Nanobody design against a bacterial DUF503 protein

The site on this bacterial DUF503 domain-containing protein, a strand beside a helix, posed a mixed chemical problem. Hydrophobic side chains lay among carboxylates and exposed backbone groups, so a binder had to cover nonpolar surface without burying polar atoms unpartnered. All structures and outcomes here were computed, and none was measured by experiment.

Target sequence: MRLLVAGIRAELRITGAQSLKEKRHVVKSVISALASRDGIGVSEIDHQNLWQRSTLGVAVVASHPQRLEQLVNEVDALLHSRQALDLLSFEILYLDDDQ

Starting nanobody: QVQLQESGGGLVMTGGSLRLSCAVSGRTKNVNLYAWFRQAPGKEREFVSGMIGFNGRTYSADSVKDRFTISRDKTKNTVYLQMNSLKPEDTAVYYCAAAKIVIYDGISLPSNYDYWGQGTQVTVSS

The two are predicted to dock like this:
Amino acid sequence: MRLLVAGIRAELRITGAQSLKEKRHVVKSVISALASRDGIGVSEIDHQNLWQRSTLGVAVVASHPQRLEQLVNEVDALLHSRQALDLLSFEILYLDDDQ
Amino acid sequence: QVQLQESGGGLVMTGGSLRLSCAVSGRTKNVNLYAWFRQAPGKEREFVSGMIGFNGRTYSADSVKDRFTISRDKTKNTVYLQMNSLKPEDTAVYYCAAAKIVIYDGISLPSNYDYWGQGTQVTVSS
């Protein structure tokens, strides 16, 4: 039995936001969409008070390597699909058992 | 740390083909972007082709996108550059590079890559 976890740091630009309220609405919508998927946890981890930027931290958990990779791809695809934001950068850190 | 070692360079005739290999070793699980760059004498290092590790999506410079293909064998942890229809202007030292962070609007920028190989010479003769 394996615990497979990937941590994702995604840097976003919120396009067209003209207030912090508009930015937060966009970010909450994205977080809700990601969090609706089994095996995905998400939070804004930086730039909470900037109306054109957001950093999302995403945790992906699975019991099989193929499922973990699928979930990572779904996070990337969802973030790319949102017209209200640009995905600027994407970093994945895999958390393995050293034993 | 990540180590990259290129091989497969050499002399080839115009119109010929060559496949470059890049062996990737060390702490590779956090590498998310692989790329090939090249540098001809007197010119800046230029982007050739890149691949995102987690989904296989590829990017290529316009000058090579119909002729060169990047690929990866995950079991051997090796990145390849298949070069077809070679021209004298493809003569250069070819470098393998890798990055931890994918910066989507900067995939072609050498400064966004964390690890580099030593380079392998490709010479295309008439």
């Amino acid at each position: 039995m394996r615990l497979l976890v990937a941590g994702i740091r995604a840097e976003l630009r919120i396009t067209g936001a003209q207030s912090l309220k508009e930015k937060r609405h966009v970010v909450k919508s994205v977080i809700s969409a990601l969090a609706s998927r089994d095996g995905i946890g998400v939070s804004e981890i930086d730039h909470q008070n900037l109306w054109q930027r957001s950093t999302l931290g995403v945790a992906v958990v699975a019991s099989h390597p193929q499922r973990l990779e699928q979930l990572v791809n779904e996070v990337d695809a969802l973030l790319h699909s949102r017209q209200a934001l640009d995905l600027l950068s994407f970093e994945i850190l895999y958390l393995d058992d050293d034993q | 740390q990540v180590q990259l070692q290129e091989s497969g360079g050499g002399l080839v005739m115009t119109g010929g083909s060559l496949r470059l290999s890049c062996a990737v070793s060390g702490r590779t699980k956090n590498v998310n972007l692989y790329a090939w760059f090249r540098q001809a004498p007197g010119k800046e290092r230029e982007f050739v082709s890149g691949m995102i590790g987690f989904n296989g999506r590829t990017y290529s410079a316009d000058s090579v996108k119909d002729r060169f293909t990047i690929s990866r064998d995950k079991t051997k942890n090796t990145v390849y550059l298949q070069m077809n229809s070679l021209k004298p202007e493809d003569t250069a030292v070819y470098y393998c590079a890798a990055a931890k962070i994918v910066i989507y609007d900067g995939i072609s920028l050498p400064s966004n890559y964390d690890y580099w190989g030593q380079g392998t010479q490709v010479t295309v003769s008439s």

Numbering runs sequentially along each chain, without an antibody scheme. In the starting model, the nanobody's CDR3 paired with the target strand, through backbone hydrogen bonds from Val102 to Phe90 and from Tyr104 to Leu88. CDR1 met the strand at target Ile92 to Tyr94. CDR2's Phe54 lay between strand and helix, and framework Lys74 formed a salt bridge with target Glu69. Each design added mutations to the best nanobody so far, the incumbent, and was ranked against it.

1. Ile101Val/Ile103Met, both in CDR3, ranked higher and became the incumbent. Val101 still rested on target Glu91. Ile103 had only grazed target Leu88 and Ser89, whereas Met103 packed against Ser89, perhaps because its flexible, unbranched chain could settle along the strand. Elsewhere, binder Lys29 gained contact with target Tyr94, and binder Asn32 lost its hydrogen bond to the Ile92 backbone. Neither mutation could be credited alone.

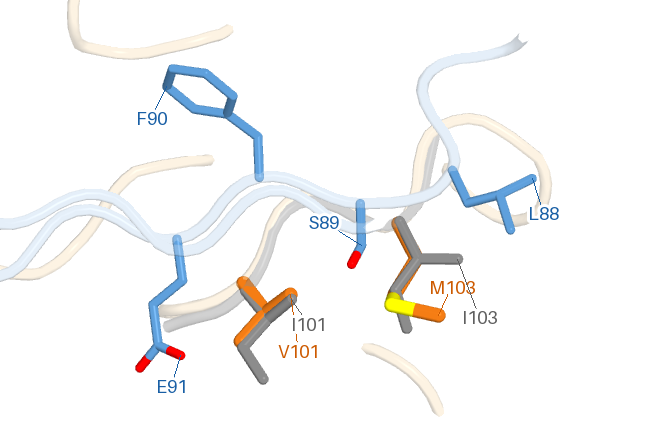
Ile101Val/Ile103Met beside target Leu88 to Glu91, with old side chains gray, new ones orange and target residues blue. Each close-up shows one of several predicted models, with close polar atoms joined by dashes; the discussion ignores those that don't recur across predictions.

2. Arg27Pro/Tyr104Leu ranked far lower, and no reliable complex was predicted. CDR1's Arg27 had scarcely reached target Gln99. CDR3's Tyr104, however, had hydrogen-bonded to target Asp76 and packed against His80 and Leu87 to Phe90. Leucine offers neither the hydroxyl nor the broad ring, making it the likelier cause, although proline could also have distorted CDR1.

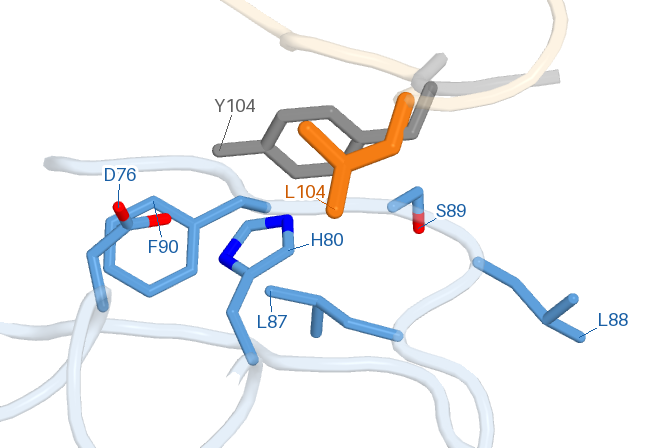
Tyr104Leu laid onto the incumbent's pose, near target Asp76, His80 and Leu87 to Phe90.

3. Asn30Leu/Phe54Pro/Val101Ile ranked far lower, with no dependable binding mode. CDR1's Asn30 had touched target Leu93 and hydrogen-bonded to the Tyr94 backbone. CDR2's Phe54 had covered target Val72, Asp76, Phe90 and Ile92, while its backbone bonded to Asn73. Proline removes the ring and constrains that backbone, a plausible source of harm. Ile101 merely restored the starting CDR3 residue.

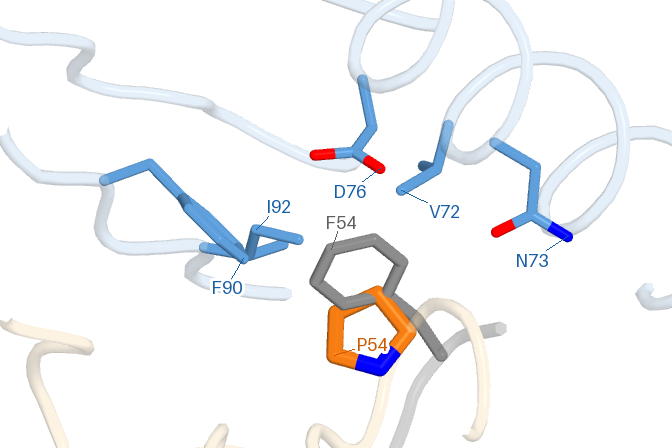
Phe54Pro with target Val72, Asn73, Asp76, Phe90 and Ile92.

4. Phe54Met/Asn55Tyr, both in CDR2, also ranked far lower and could not be placed with confidence. Methionine is hydrophobic but lacks the flat face that Phe54 had presented to the target. Tyrosine replaced the small amide through which Asn55 had hydrogen-bonded to target Asp76, and may have crowded the helix.

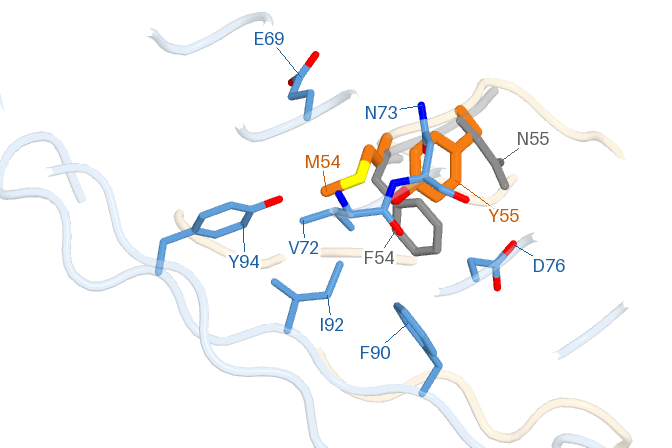
Phe54Met/Asn55Tyr superimposed on the incumbent's pose, near target Val72, Asp76, Phe90 and Ile92.

5. With Arg57Asp/Tyr104Met, the design ranked far lower and its pose became uncertain. CDR2's Arg57 had only brushed target His80, but aspartate reversed its charge near an acidic helix. Methionine, like leucine before it, could not reproduce Tyr104's bond to target Asp76 or its aromatic packing. Either change could have contributed.

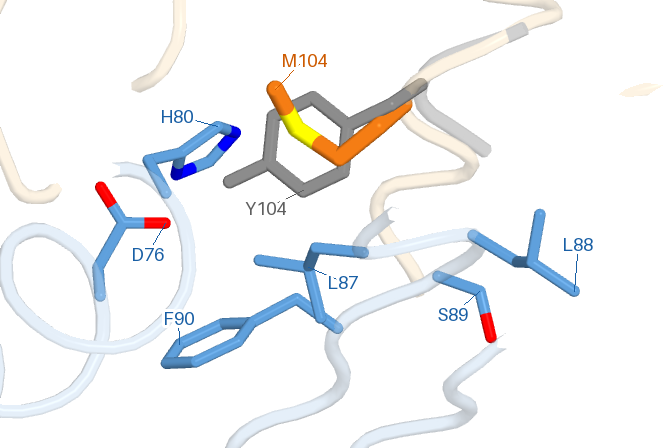
Tyr104Met laid onto the incumbent's pose, beside target Asp76, His80 and Leu87 to Phe90.

6. Arg57Asn/Asn112Asp ranked far lower, yielding no credible complex. Arg57 had been marginal at target His80, and CDR3's Asn112 had made no consistent target contact, so the contacts did not explain the result. Both mutations made the binder more negative, which might have been unfavorable against an acidic site.

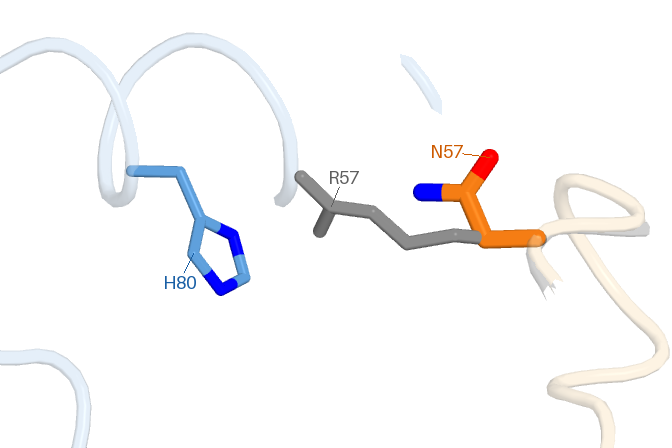
Arg57Asn superimposed on the incumbent's pose, near target His80.

7. Asn30Pro/Asn55Gln ranked lower. In CDR2, the longer Gln55 kept the hydrogen bond to target Asp76. In CDR1, Pro30 only skimmed target Ile92, giving up asparagine's contact with Leu93 and its bond to the Tyr94 backbone. That loss, or proline's constraint on the loop, seemed the likelier explanation.

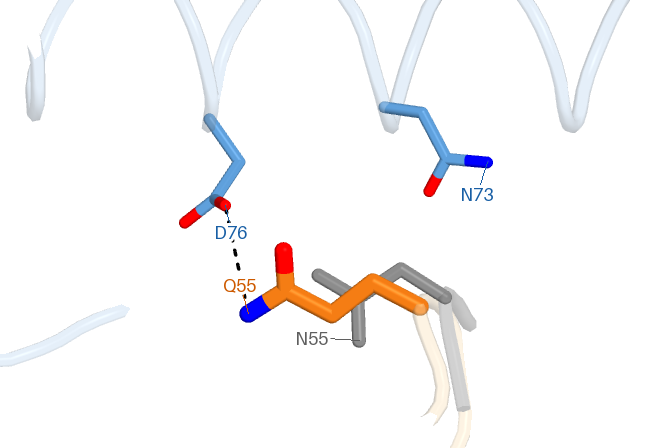
Asn55Gln beside target Asn73 and Asp76.

8. Phe54Gly/Val101Asn ranked far lower, and the model found no convincing pose. Glycine removed the CDR2 side chain that had covered target Val72, Phe90 and Ile92. Asparagine, which favors strand conformations less than valine does, replaced the CDR3 contact with target Glu91. Both main contact regions may have suffered together.

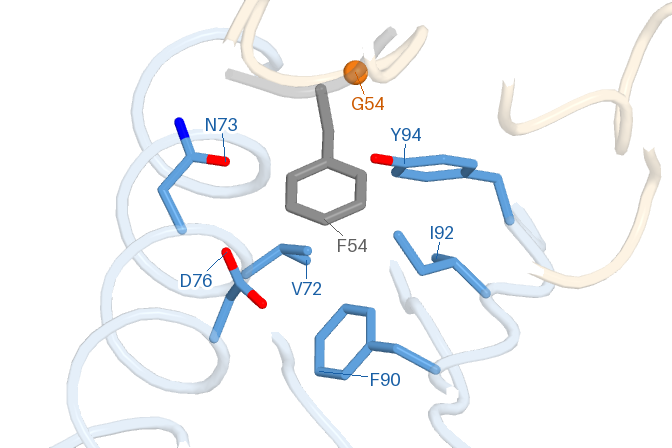
Phe54Gly with target Val72, Asp76, Phe90 and Ile92.

9. Phe54Arg/Arg57Asn, both in CDR2, ranked lower. Arg54 still packed on target Val72 and Ile92, and added a salt bridge to Glu69 and a hydrogen bond to Tyr94, but it left Phe90 and Asp76. Binder Lys74 lost its own bridge to Glu69, and Tyr104 its bond to Asp76, so the new polar contacts apparently came at the expense of existing ones. Asn57 made no lasting contact. A pose survived here, suggesting that Arg57Asn alone did not account for design 6.

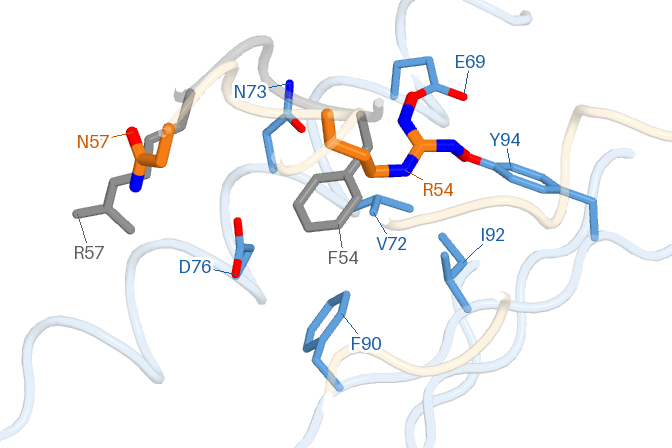
Phe54Arg/Arg57Asn with target Glu69, Val72, Phe90, Ile92 and Tyr94.

10. For Lys29Asn/Arg57Gln, the ranking was far lower, with no trustworthy placement. CDR1's Lys29 had lain against target Tyr94 and formed a salt bridge with Asp96, while Arg57 had barely reached His80. The short, neutral amides removed positive charge from the binder, as a possible explanation, but these peripheral contacts said little about so large a drop.

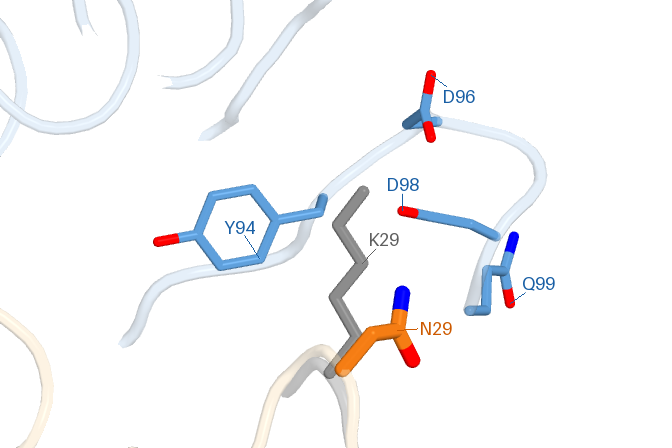
Lys29Asn laid onto the incumbent's pose, near target Tyr94 and Asp96.

11. Met103Ser/Asp105Phe, both in CDR3, ranked far lower and produced no reliable complex. Serine removed most of the side chain that had packed on target Ser89. Phenylalanine put a large ring where aspartate had just grazed target Leu88. This design alone could not distinguish lost packing from poorly accommodated bulk.

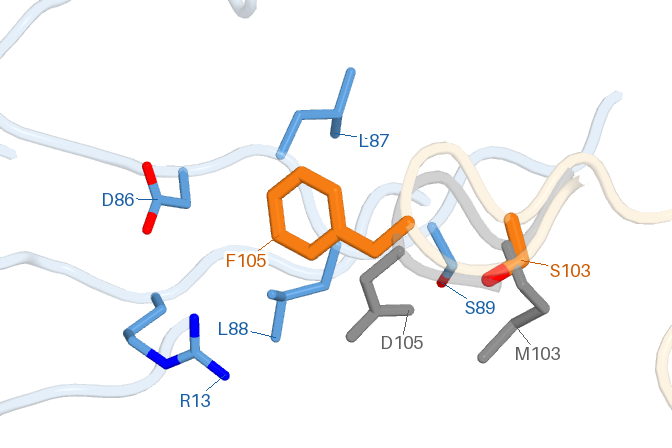
Met103Ser/Asp105Phe superimposed on the incumbent's pose, near target Arg13, Asp86, Leu88 and Ser89.

12. Lys29Phe/Asp105Phe ranked higher and replaced the incumbent. Phe105 packed on target Asp86 and Leu88, extending CDR3's coverage and removing a carboxylate from an acidic neighborhood. In CDR1, Phe29 gave up the Asp96 salt bridge and only brushed target Tyr94, so that bridge was evidently dispensable. Binder Phe54 and Asn55 gained contacts with target Asn73, while Tyr104 lost its contact with Ser89. The contacts pointed to Phe105 as the source of the gain, and in hindsight to Ser103 as the problem in design 11, though neither was tested alone.

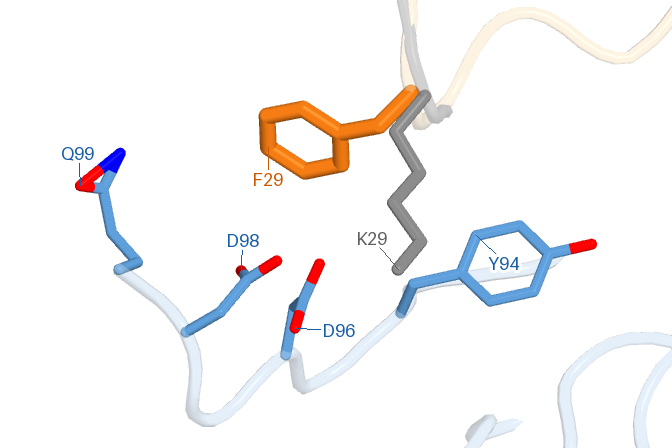
Lys29Phe near target Tyr94, Asp96, Asp98 and Gln99.

13. Asn30Leu/Asn32His/Lys100Arg ranked higher and was carried forward as the incumbent. In CDR1, Asn32 had only packed on target Ile92; His32 also hydrogen-bonded to its backbone and reached Tyr94. An imidazole can both donate a hydrogen bond and pack as a ring, which may have offset Leu30's loss of the contacts with Leu93 and Tyr94. CDR3's Arg100 remained marginal, near target Phe90, and binder Phe54 gained contact with Glu69. Asn30's hydrogen bond was thus not essential in this combination.

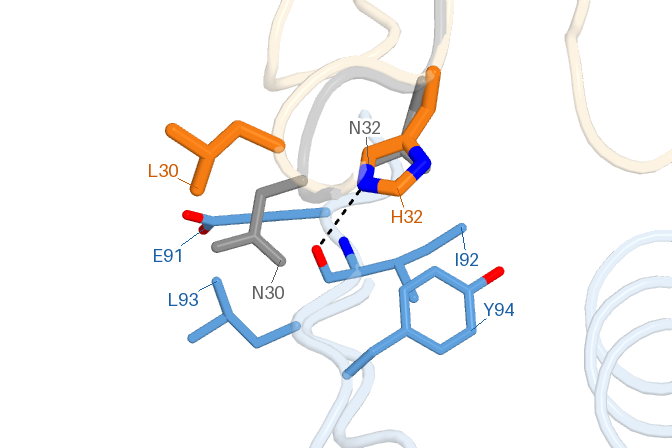
Asn30Leu/Asn32His beside target Glu91, Ile92, Leu93 and Tyr94.

14. His32Trp/Phe54Lys/Tyr104Asp ranked far lower, without a well-defined pose. It altered a central contact in each CDR. Tryptophan may have been too large for histidine's place at target Ile92, lysine put a charge where Phe54 had covered hydrophobic surface, and aspartate replaced Tyr104's hydrogen bond to target Asp76 with likely repulsion.

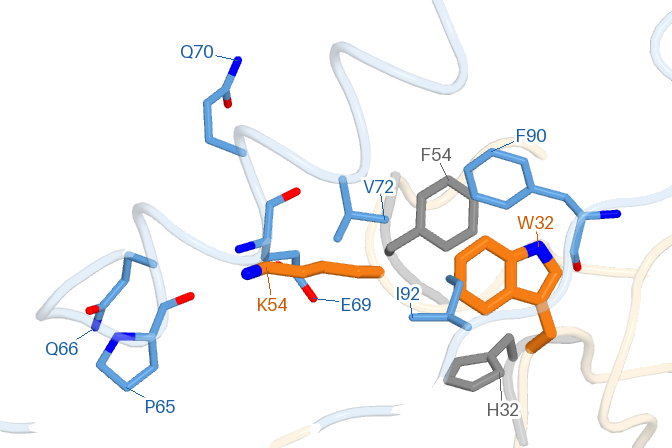
His32Trp/Phe54Lys laid onto the incumbent's pose, near target Glu69, Val72, Phe90 and Ile92.

15. Phe54Leu/Tyr104Leu ranked far lower, and no confident arrangement emerged. Phe54 had spanned the target from Glu69 to Asp76 on the helix across to Phe90 and Ile92, while Tyr104 had linked Asp76 and His80 to Leu87 and Phe90. Both replacements were hydrophobic, suggesting that size, ring shape or the hydroxyl mattered beyond hydrophobicity.

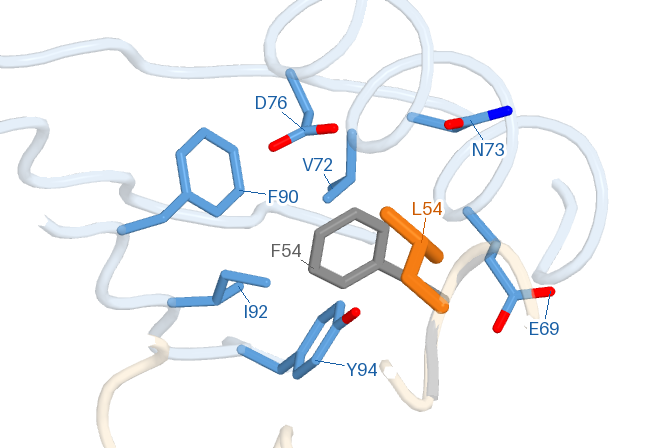
Phe54Leu superimposed on the incumbent's pose, with target Val72, Asp76, Phe90 and Ile92.

16. His32Leu/Arg57Leu ranked lower. In CDR1, Leu32 packed on target Phe90, Glu91 and Ile92, but lost histidine's backbone hydrogen bond and its contact with Tyr94. Binder Phe54 also came off Ile92, and CDR2's Leu57 lost the faint touch on His80. Nonpolar packing at position 32 seemed a poor substitute for the hydrogen bond, although the lost Arg57 charge may have contributed.

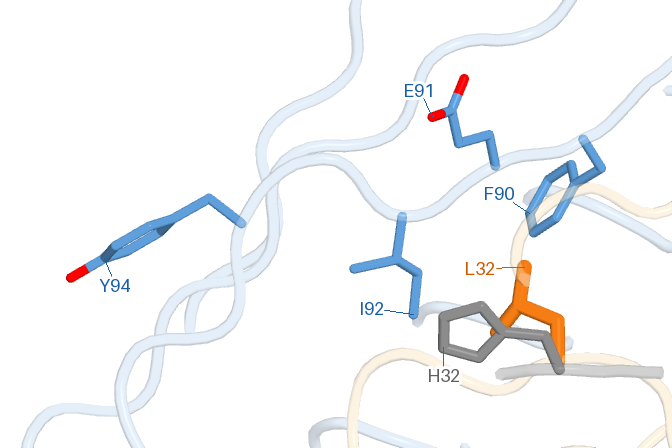
His32Leu beside target Phe90, Glu91, Ile92 and Tyr94.

17. Val101Tyr/Tyr104Phe, both in CDR3, ranked far lower and gave no dependable pose. Phe104 kept the ring but lacked the hydroxyl that had bonded to target Asp76. Tyr101 introduced much more bulk where valine had rested on target Glu91, so the drop could not be assigned to the hydroxyl alone.

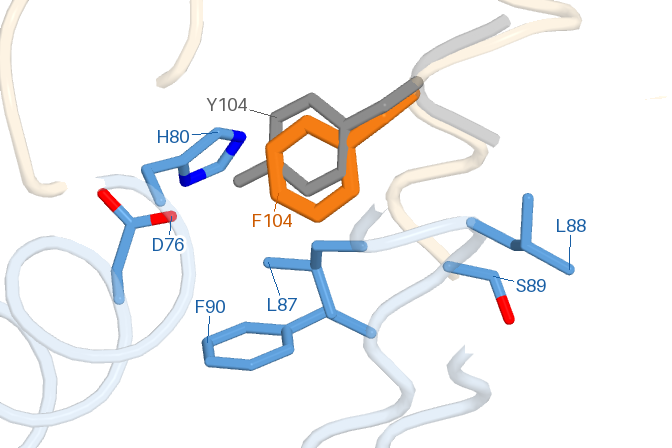
Tyr104Phe laid onto the incumbent's pose, near target Asp76, His80, Leu87 and Phe90.

Design 13 was the best overall, carrying Lys29Phe/Asn30Leu/Asn32His/Lys100Arg/Ile101Val/Ile103Met/Asp105Phe. It ranked far higher than the starting nanobody, and its predicted interface was moderately confident.

Final nanobody: QVQLQESGGGLVMTGGSLRLSCAVSGRTFLVHLYAWFRQAPGKEREFVSGMIGFNGRTYSADSVKDRFTISRDKTKNTVYLQMNSLKPEDTAVYYCAAARVVMYFGISLPSNYDYWGQGTQVTVSS

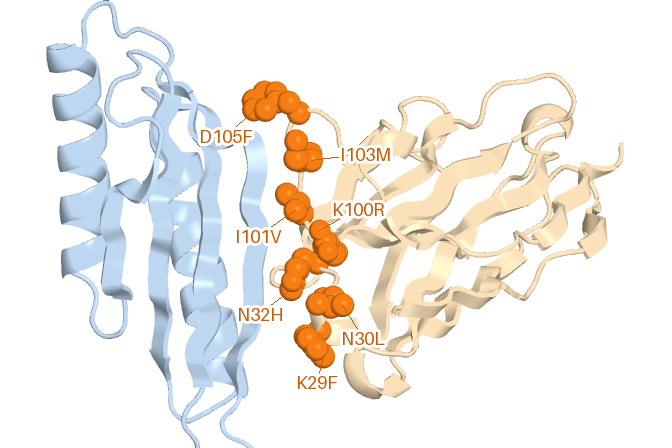
The whole final complex, with the target pale blue, the binder pale orange and side chains that differ from the start as orange spheres.

The predictions favored a binder that paired its backbone with target Leu88 and Phe90 and set aromatic rings between strand and helix. Binder Phe54 covered the Val72, Phe90 and Ile92 patch, and Tyr104 packed by His80 and Leu87 while bonding to Asp76. Every design that replaced either ranked lower, though always alongside other mutations. Around them, the favored binder had a compact Val101 on target Glu91, a flexible, nonpolar Met103 on Ser89, an aromatic Phe105 over Asp86 and Leu88, a hydrogen-bonding His32 at the Ile92 backbone, and Lys74 opposite Glu69.

The predictions argued against aliphatic or charged substitutes for the two central rings, proline in the contacting loops, and added negative charge. They also gave reason to keep Arg57, since every design lacking it ranked lower, although its slight contact with target His80 did not explain why.